# Design review: a minibinder against a STAS domain-containing protein

Target, a STAS domain-containing protein: MKIPILRLGNILLASIQVDLTDQDALEFQSDMLRMVTETDASGVVIDITALDVVDSFLAQTFNDIATMVQLLGAEVVLCGMQPAVAVTLVEMGRQLVGVETALNLDRGMEKINLRLKARQGSAPKEDRDDG

Starting design, a 74-residue minibinder: SKEDLKKFWKEFKEFLEDVIDEAKEFLKKNFEKFKKNKDDDDGEDEEEGLILVALFIIDLIQFIDEMDDFVLNL

Folding the sequences together gives this model.
């Protein structure tokens, strides 16, 4: 199963619509890293609203994506956890360390934009509009 | 001093870990209630509240990890 990765300006968006096998998760990781590199993306938002379950392999995959994307110079936010998924991720503890989270896609997009502003150190909105 | 910061962090970290444990128990109890009562009129508000508590716990765990790294590298 191939997960579409959408390009929204400098931000890549992936909405995971189906439960992933381990192989699907690894392919998604590979695709995401390739897209970040090819597009020189500044941010990545991963929306998992449609996932009913997250196991330790998938959680580690998200952590690995976040680590590698951050090393490539981009920010990453995971959003849209269903309650059962959120409880599971809490129980996994430190496995999700390094992954920024948000309630839903709207909050995730807000957070990624705020983090991109903070990275630039000074970001009057007028300068951004001109760019 | 650096040694005072390390000592303070060690003690404060234990307190934060206790807070995390209590928040996890709160989350589990309310999640079990949520599953039993999901036909409730307030289901969406309860769902959001559960998720926000979970995100709070995740953020606190990440904060501890960041502070551990900071203190380790003093």
């Amino acid at each position: 199963m191939k997960i579409p990765i959408l390009r929204l300006g400098n931000i890549l968006l992936a909405s995971i619509q189906v439960d992933l096998t381990d192989q699907d998760a690894l392919e998604f990781q590979s695709d995401m890293l390739r897209m970040v590199t090819e597009t020189d993306a500044s941010g990545v938002v991963i929306d998992i609203t449609a996932l009913d379950v997250v196991d330790s392999f998938l959680a580690q995959t998200f952590n690995d994506i976040a680590t590698m994307v951050q090393l490539l110079g981009a920010e990453v936010v995971l959003c849209g956890m269903q309650p059962a998924v959120a409880v599971t991720l809490v129980e996994m503890g430190r496995q999700l360390v390094g992954v920024e989270t948000a309630l839903n896609l709207d909050r995730g997009m807000e957070k990624i934009n705020l983090r991109l502003k903070a990275r630039q150190g000074s970001a009057p909105k007028e300068d951004r509009d001109d760019g | 001093s650096k040694e005072d910061l390390k000592k303070f962090w060690k003690e404060f970290k234990e307190f934060l870990e206790d807070v995390i444990d209590e928040a996890k128990e709160f989350l589990k109890k309310n999640f079990e209630k949520f599953k039993k009562n999901k036909d409730d009129d307030d289901g969406e508000d309860e769902e959001e509240g559960l998720i926000l508590v979970a995100l709070f716990i995740i953020d606190l765990i990440q904060f501890i990890d960041e502070m551990d790294d900071f203190v380790l590298n003093l």

The site on the target runs from M81 through a largely hydrophobic helix (P83 to E91), a loop carrying G93, R94 and V97, and a short strand (E100 to A102) followed by L103. The binder's first helix lies against the target helix, while its second reaches across the whole site. All structures and binding changes here come from computational prediction, and none has been measured.

## 1. F34L/I57H

Introducing F34L/I57H is predicted to lower binding relative to the starting design. Binder L34 still meets target P83, and H57 still meets V90, but nearby binder residues L27 and I58 lose touch with V87 and V90, respectively. A polar histidine may suit the valine surface less well than isoleucine, though the smaller side chain at 34 could also be responsible.

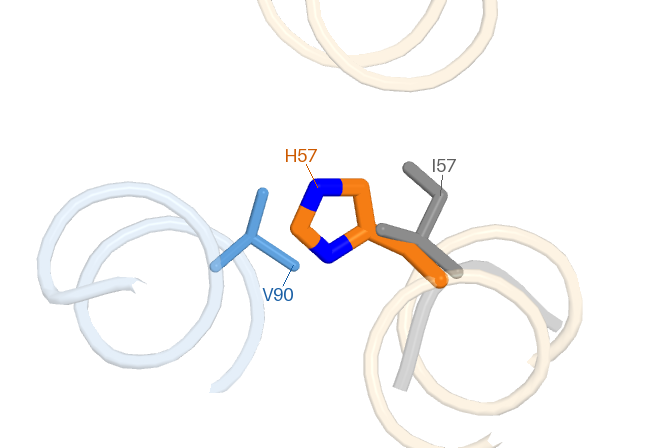
I57H beside target V90, with the old side chain in gray, the new one in orange and target residues in blue. These views use one predicted model apiece and draw its polar contacts as dashes; the text goes by what most predictions agree on, which may be fewer bonds.

## 2. A54L/L55V/D68R

A54L/L55V/D68R is flagged for a large predicted affinity loss, and the model cannot place the variant reliably. In the starting design, binder A54 sits against target A86, L55 covers M81, T101 and A102, and D68 has no steady partner. Leucine may crowd the space at 54, while valine may fall short at 55.

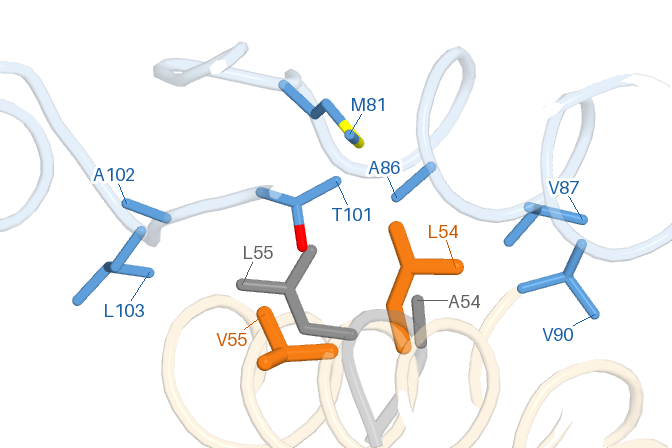
A54L and L55V laid onto the earlier design's pose, near target M81, A86, T101 and A102.

## 3. K24E/F34I/L55Y

Set against the starting design, K24E/F34I/L55Y is far inferior in predicted binding, with no dependable binding arrangement. The mutations alter the binder's contacts with target V90, P83 and the patch around M81. Tyrosine may be too bulky for that patch, although the charge reversal at 24 and the lost ring at 34 are also candidates.

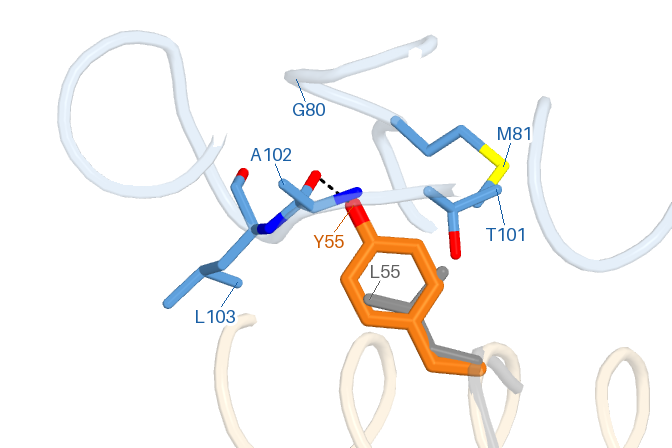
L55Y with target G80, M81, T101, A102 and L103.

## 4. F31W/E48D/L52M

Introducing F31W/E48D/L52M is expected to lower binding sharply, and the binder's position becomes uncertain. Binder F31 originally spans target P83, A84 and V87, while E48 and L52 both touch L103. Tryptophan's larger ring may fit the helix face poorly, or the shorter aspartate and more flexible methionine may loosen the hold on L103.

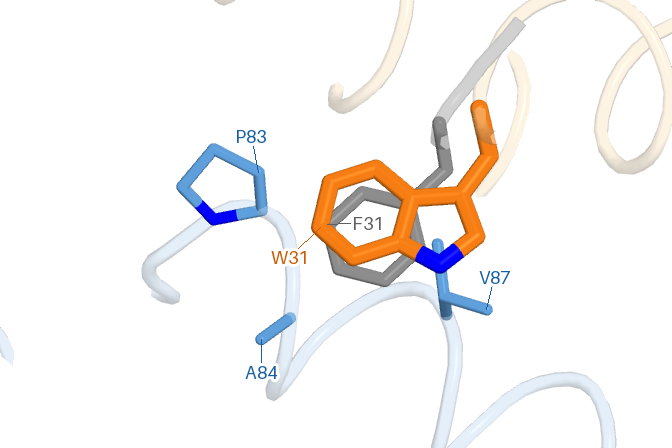
F31W beside target P83, A84 and V87.

## 5. K13V/L52V/L55E

K13V/L52V/L55E draws a flag for a large computed drop in affinity, again without a trustworthy placement. Binder K13 has no regular target contact, so suspicion falls on the other mutations. Valine shortens the reach toward target L103, and glutamate brings a charge to the M81 patch, where shedding its water would probably be costly.

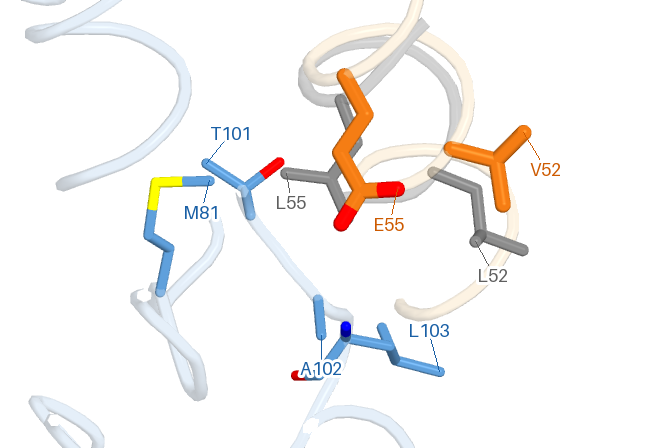
L55E and L52V near target M81, T101, A102 and L103.

## 6. F31L/I51L/A54M

Compared with the starting design, F31L/I51L/A54M has far weaker predicted binding and no settled orientation. The binder loses its aromatic ring on the target helix, reshapes the side chain between target P83 and L103, and grows opposite A86. As in variant 2, crowding at 54 is plausible but cannot be separated from the other changes.

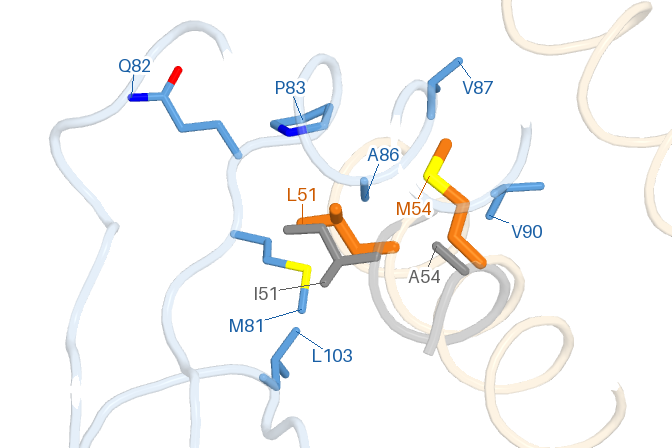
I51L and A54M near target M81, P83, A86 and L103.

## 7. K24R/I58Y/D65G

Introducing K24R/I58Y/D65G is predicted to weaken binding. Binder Y58 exchanges target M81 and V90 for L89, G93, L96, V99 and T101, hydrogen bonding to the backbone of L96 and V99. R24 bonds to the backbone of V90.

However, G65 gives up the salt bridge with target R94 and the contact with V97, and binder L27 and F31 both leave V87. The new bonds may not repay the disturbed hydrophobic fit, and glycine may also destabilize the binder's helix.

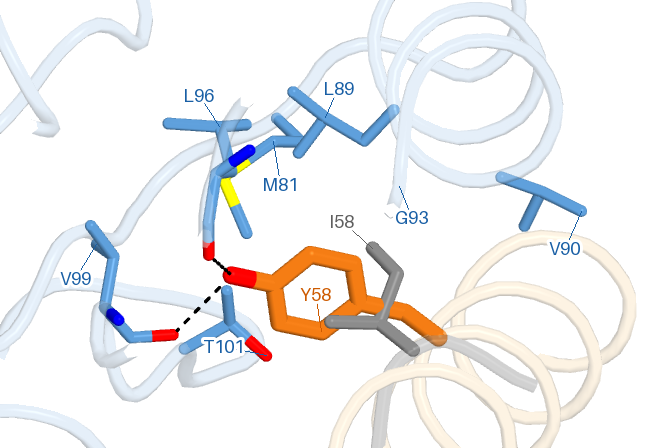
I58Y among target M81, L89, V90, G93, L96, V99 and T101.

## 8. I61L/D65A

I61L/D65A registers as a likely neutral change in predicted affinity, so the starting design remains the best so far. Binder L61 drops its contact with target G93, while A65 loses the R94 salt bridge and only grazes V97. These interactions appear to contribute little here, perhaps because an exposed charge pair competes with water. That suggests the lost salt bridge alone does not explain variant 7.

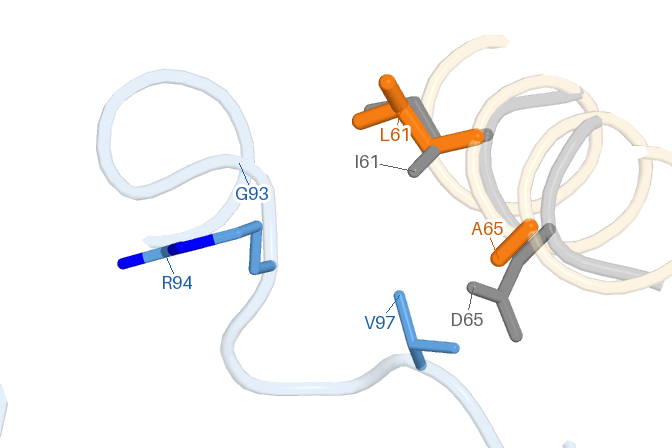
I61L and D65A beside target G93, R94 and V97.

## 9. A54F/Q62Y

Against the starting design, A54F/Q62Y is far inferior in modelled binding and cannot be positioned with confidence. Tyrosine replaces the binder glutamine that hydrogen bonds to the backbone of target L96 and V99, and phenylalanine puts a ring opposite A86. Leucine, methionine and phenylalanine at 54 all accompany large predicted losses, which suggests limited room, though none is tested alone.

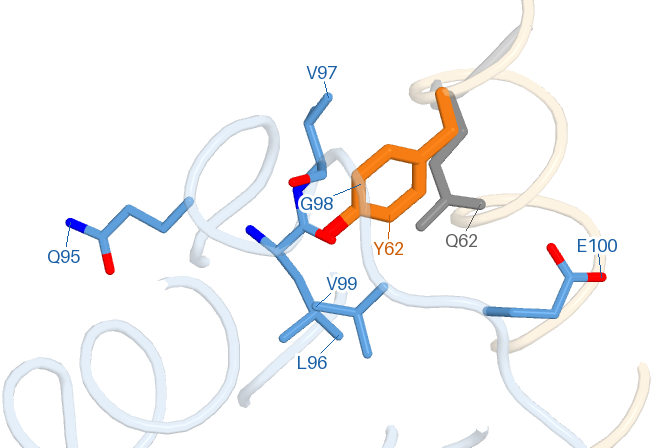
Q62Y laid onto the earlier design's pose, beside target residues Q95 to E100.

## 10. F31Y/L55I/D69T

Introducing F31Y/L55I/D69T is predicted to raise binding, and all three mutations are carried forward in the new best design so far. Binder Y31 keeps target P83, A84 and V87. I55 keeps M81, T101 and A102 and adds L103, while binder I51 gains M81 and I58 gains T101. Position 69 stays clear of the target.

Isoleucine's branched shape may help this hydrophobic cluster fit together, but the gain belongs to the three mutations as a group.

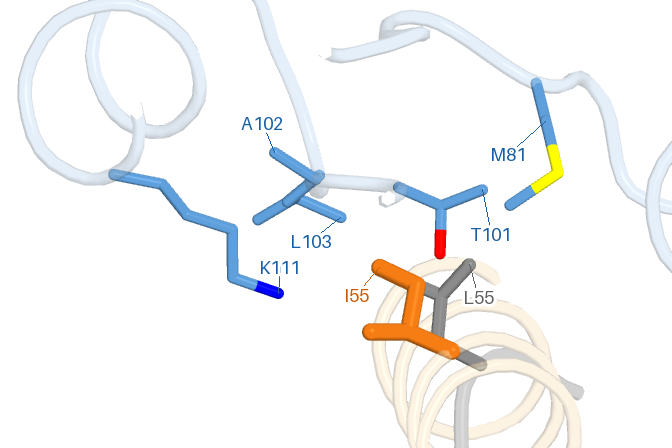
L55I with target M81, T101, A102, L103 and K111.

## 11. K28Y/D45E

K28Y/D45E is flagged for a predicted affinity gain over variant 10 and becomes the best design so far, with both mutations kept. Binder K28 has no steady partner, whereas Y28 lies against target V87 and E91. Binder Q62 also gains a hydrogen bond to the backbone of V97.

Position 45 remains outside the interface, making tyrosine the likelier contributor. Its ring can cover valine while its hydroxyl tolerates the polar surroundings of a glutamate.

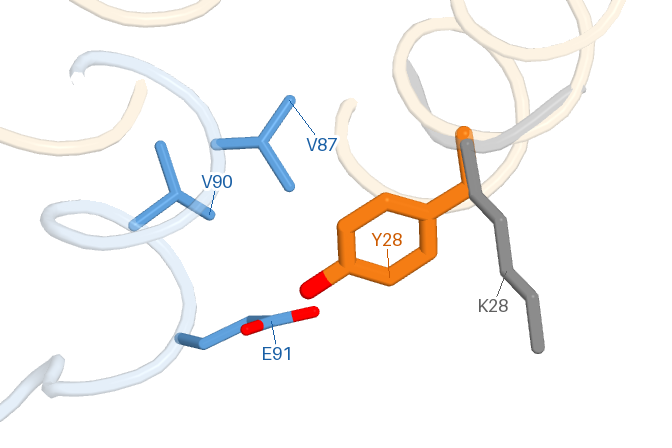
K28Y beside target V87, V90 and E91.

## 12. K24W/E47T

Set against variant 11, K24W/E47T is far inferior in predicted binding. Binder W24 keeps target V90 and adds E91, and T47 still touches P83. Yet binder Y28 loses V87, I58 loses M81, and D65 loses its salt bridge with R94. The bulky tryptophan, one helical turn from Y28, may displace that ring and shift the interface.

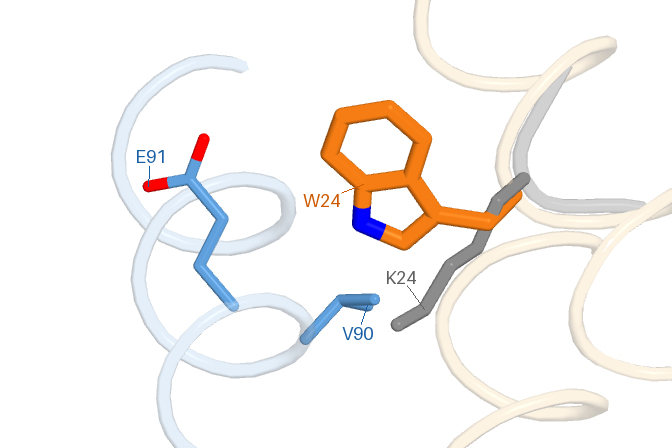
K24W beside target V90 and E91.

## 13. L27I/Y31R

Introducing L27I/Y31R is expected to lower binding greatly relative to variant 11. Binder I27 holds target V87 but loses V90. R31 also keeps V87 and forms a salt bridge with E91, but abandons P83 and A84. Although binder L50 picks up P83, a charge pair seems a poor exchange for the lost hydrophobic coverage of the target helix.

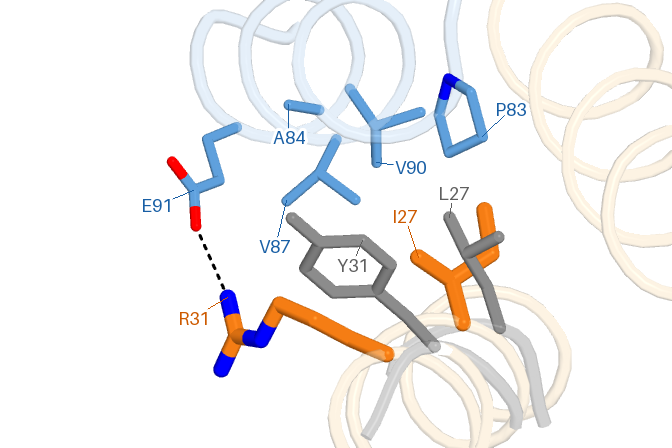
Y31R and L27I along target P83, A84, V87, V90 and E91.

## 14. Y28H/E47Y

Y28H/E47Y carries a flag for lower predicted affinity than variant 11. Binder H28 loses target V87 and only brushes E91, while Y47 keeps P83, now joined by binder L50. Farther away, binder Q62 no longer rests against V97 and D65 loses its salt bridge with R94. The smaller, more polar histidine probably gives back what tyrosine offers, although Y47 may share the cost.

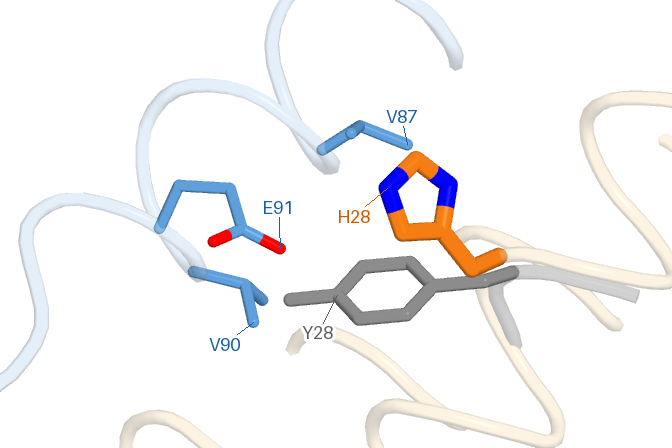
Y28H beside target V87, V90 and E91.

## 15. I51L/I61V

Compared with variant 11, I51L/I61V is about equal in predicted binding and is not carried forward. Binder L51 trades target M81 and Q82 for P83 while keeping L103, and V61 retains G93 and R94. Binder L52 and A54 lose their contacts, and Q62 moves its backbone bond from V97 to G98. Both mutated positions seem to tolerate similar aliphatic side chains, so I51L is an unlikely sole cause of the loss in variant 6.

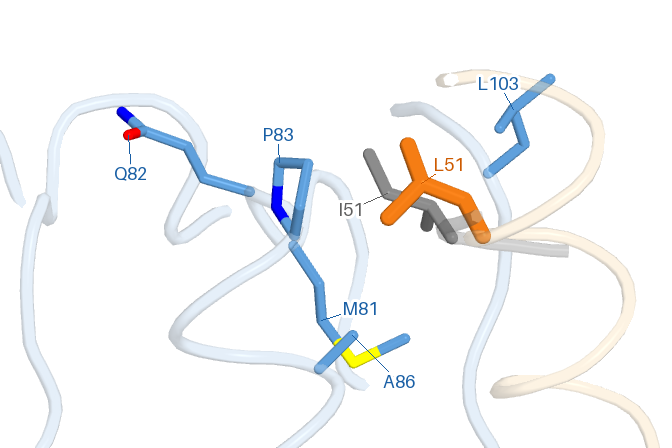
I51L among target M81, Q82, P83, A86 and L103.

## 16. Y31E/Q62M

Introducing Y31E/Q62M is predicted to reduce binding relative to variant 11. Binder E31 retains only target V87, giving up P83 and A84. M62 touches V97, V99 and E100 but cannot replace glutamine's hydrogen bond to the V97 backbone, and binder I58 loses M81. Putting a charge on the hydrophobic helix and a nonpolar group by exposed backbone may be unfavorable at both sites.

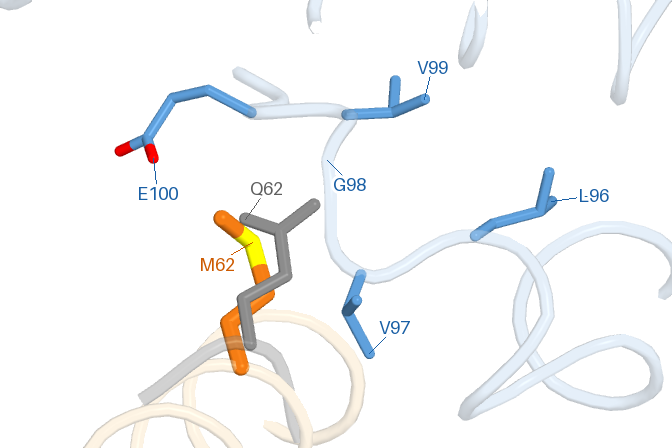
Q62M beside target L96, V97, G98, V99 and E100.

## 17. K24I/L27V/Y31S

K24I/L27V/Y31S is flagged for a large predicted affinity loss from variant 11, and no reliable complex emerges. All three binder positions face the target helix, together covering P83, A84, V87 and V90. Each replacement is shorter, and serine removes the ring altogether, so the first helix probably has too little hydrophobic surface within reach.

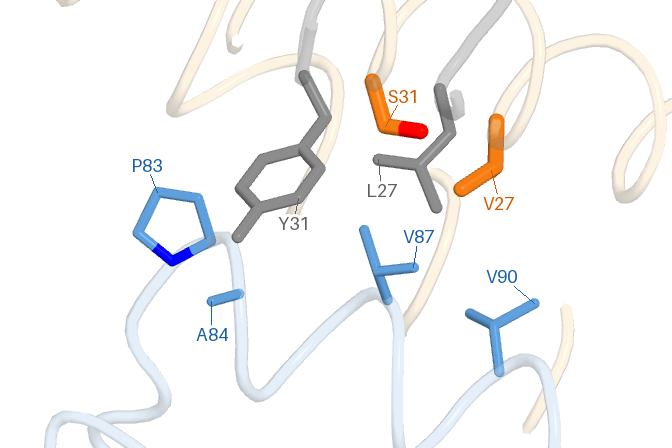
Y31S and L27V facing target P83, A84, V87 and V90.

## 18. K24R/I55N

Set against variant 11, K24R/I55N is far inferior in computed binding. Binder R24 keeps the contact with target V90. N55 hydrogen bonds to T101 and still touches A102, but loses M81 and L103, while binder Q62 lets go of V97. Asparagine is the likelier cause, since its hydrogen bond probably cannot make up for the lost hydrophobic burial.

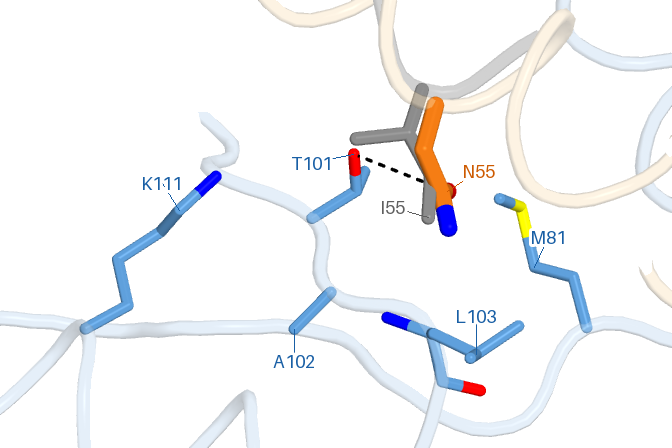
I55N with target M81, T101, A102, L103 and K111.

## What the target favors

The best design overall is variant 11, which carries K28Y/F31Y/D45E/L55I/D69T. It is predicted to bind far better than the starting design, with a confidently modelled interface.

Final sequence: SKEDLKKFWKEFKEFLEDVIDEAKEFLYKNYEKFKKNKDDDDGEEEEEGLILVAIFIIDLIQFIDEMDTFVLNL

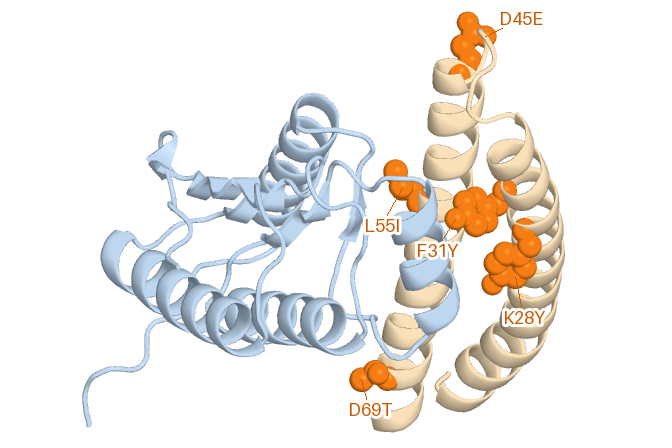
The whole final complex, with the target in pale blue, the binder in pale orange and side chains that differ from the start as orange spheres.

The predictions favor hydrophobic coverage of two neighboring surfaces, though every inference about a single position comes from combined mutations. On the target helix, they favor tyrosine at binder position 31 over P83, A84 and V87, leucine at 27 across V87 and V90, and tyrosine at 28 against V87 and E91. On the patch formed by target M81, T101, A102 and L103, they favor isoleucine at 55, flanked by aliphatic residues at 51 and 58. Alanine at 54 and isoleucine at 57 complete the fit against the helix.

Toward the target's loop, they favor glutamine at 62 for backbone hydrogen bonding. Position 61 looks tolerant. The final model has salt bridges from binder D59 to target K111 and from D65 and D68 to R94, but the one at 65 appears dispensable in the starting design.

The predictions argue against enlarging 54, placing polar, charged, shorter or aromatic side chains at 55, and replacing the six-membered ring at 31. No variant that replaces K24 improves. Above all, they disfavor gaining a hydrogen bond or salt bridge at the expense of hydrophobic contact with target M81, P83, V87 or L103.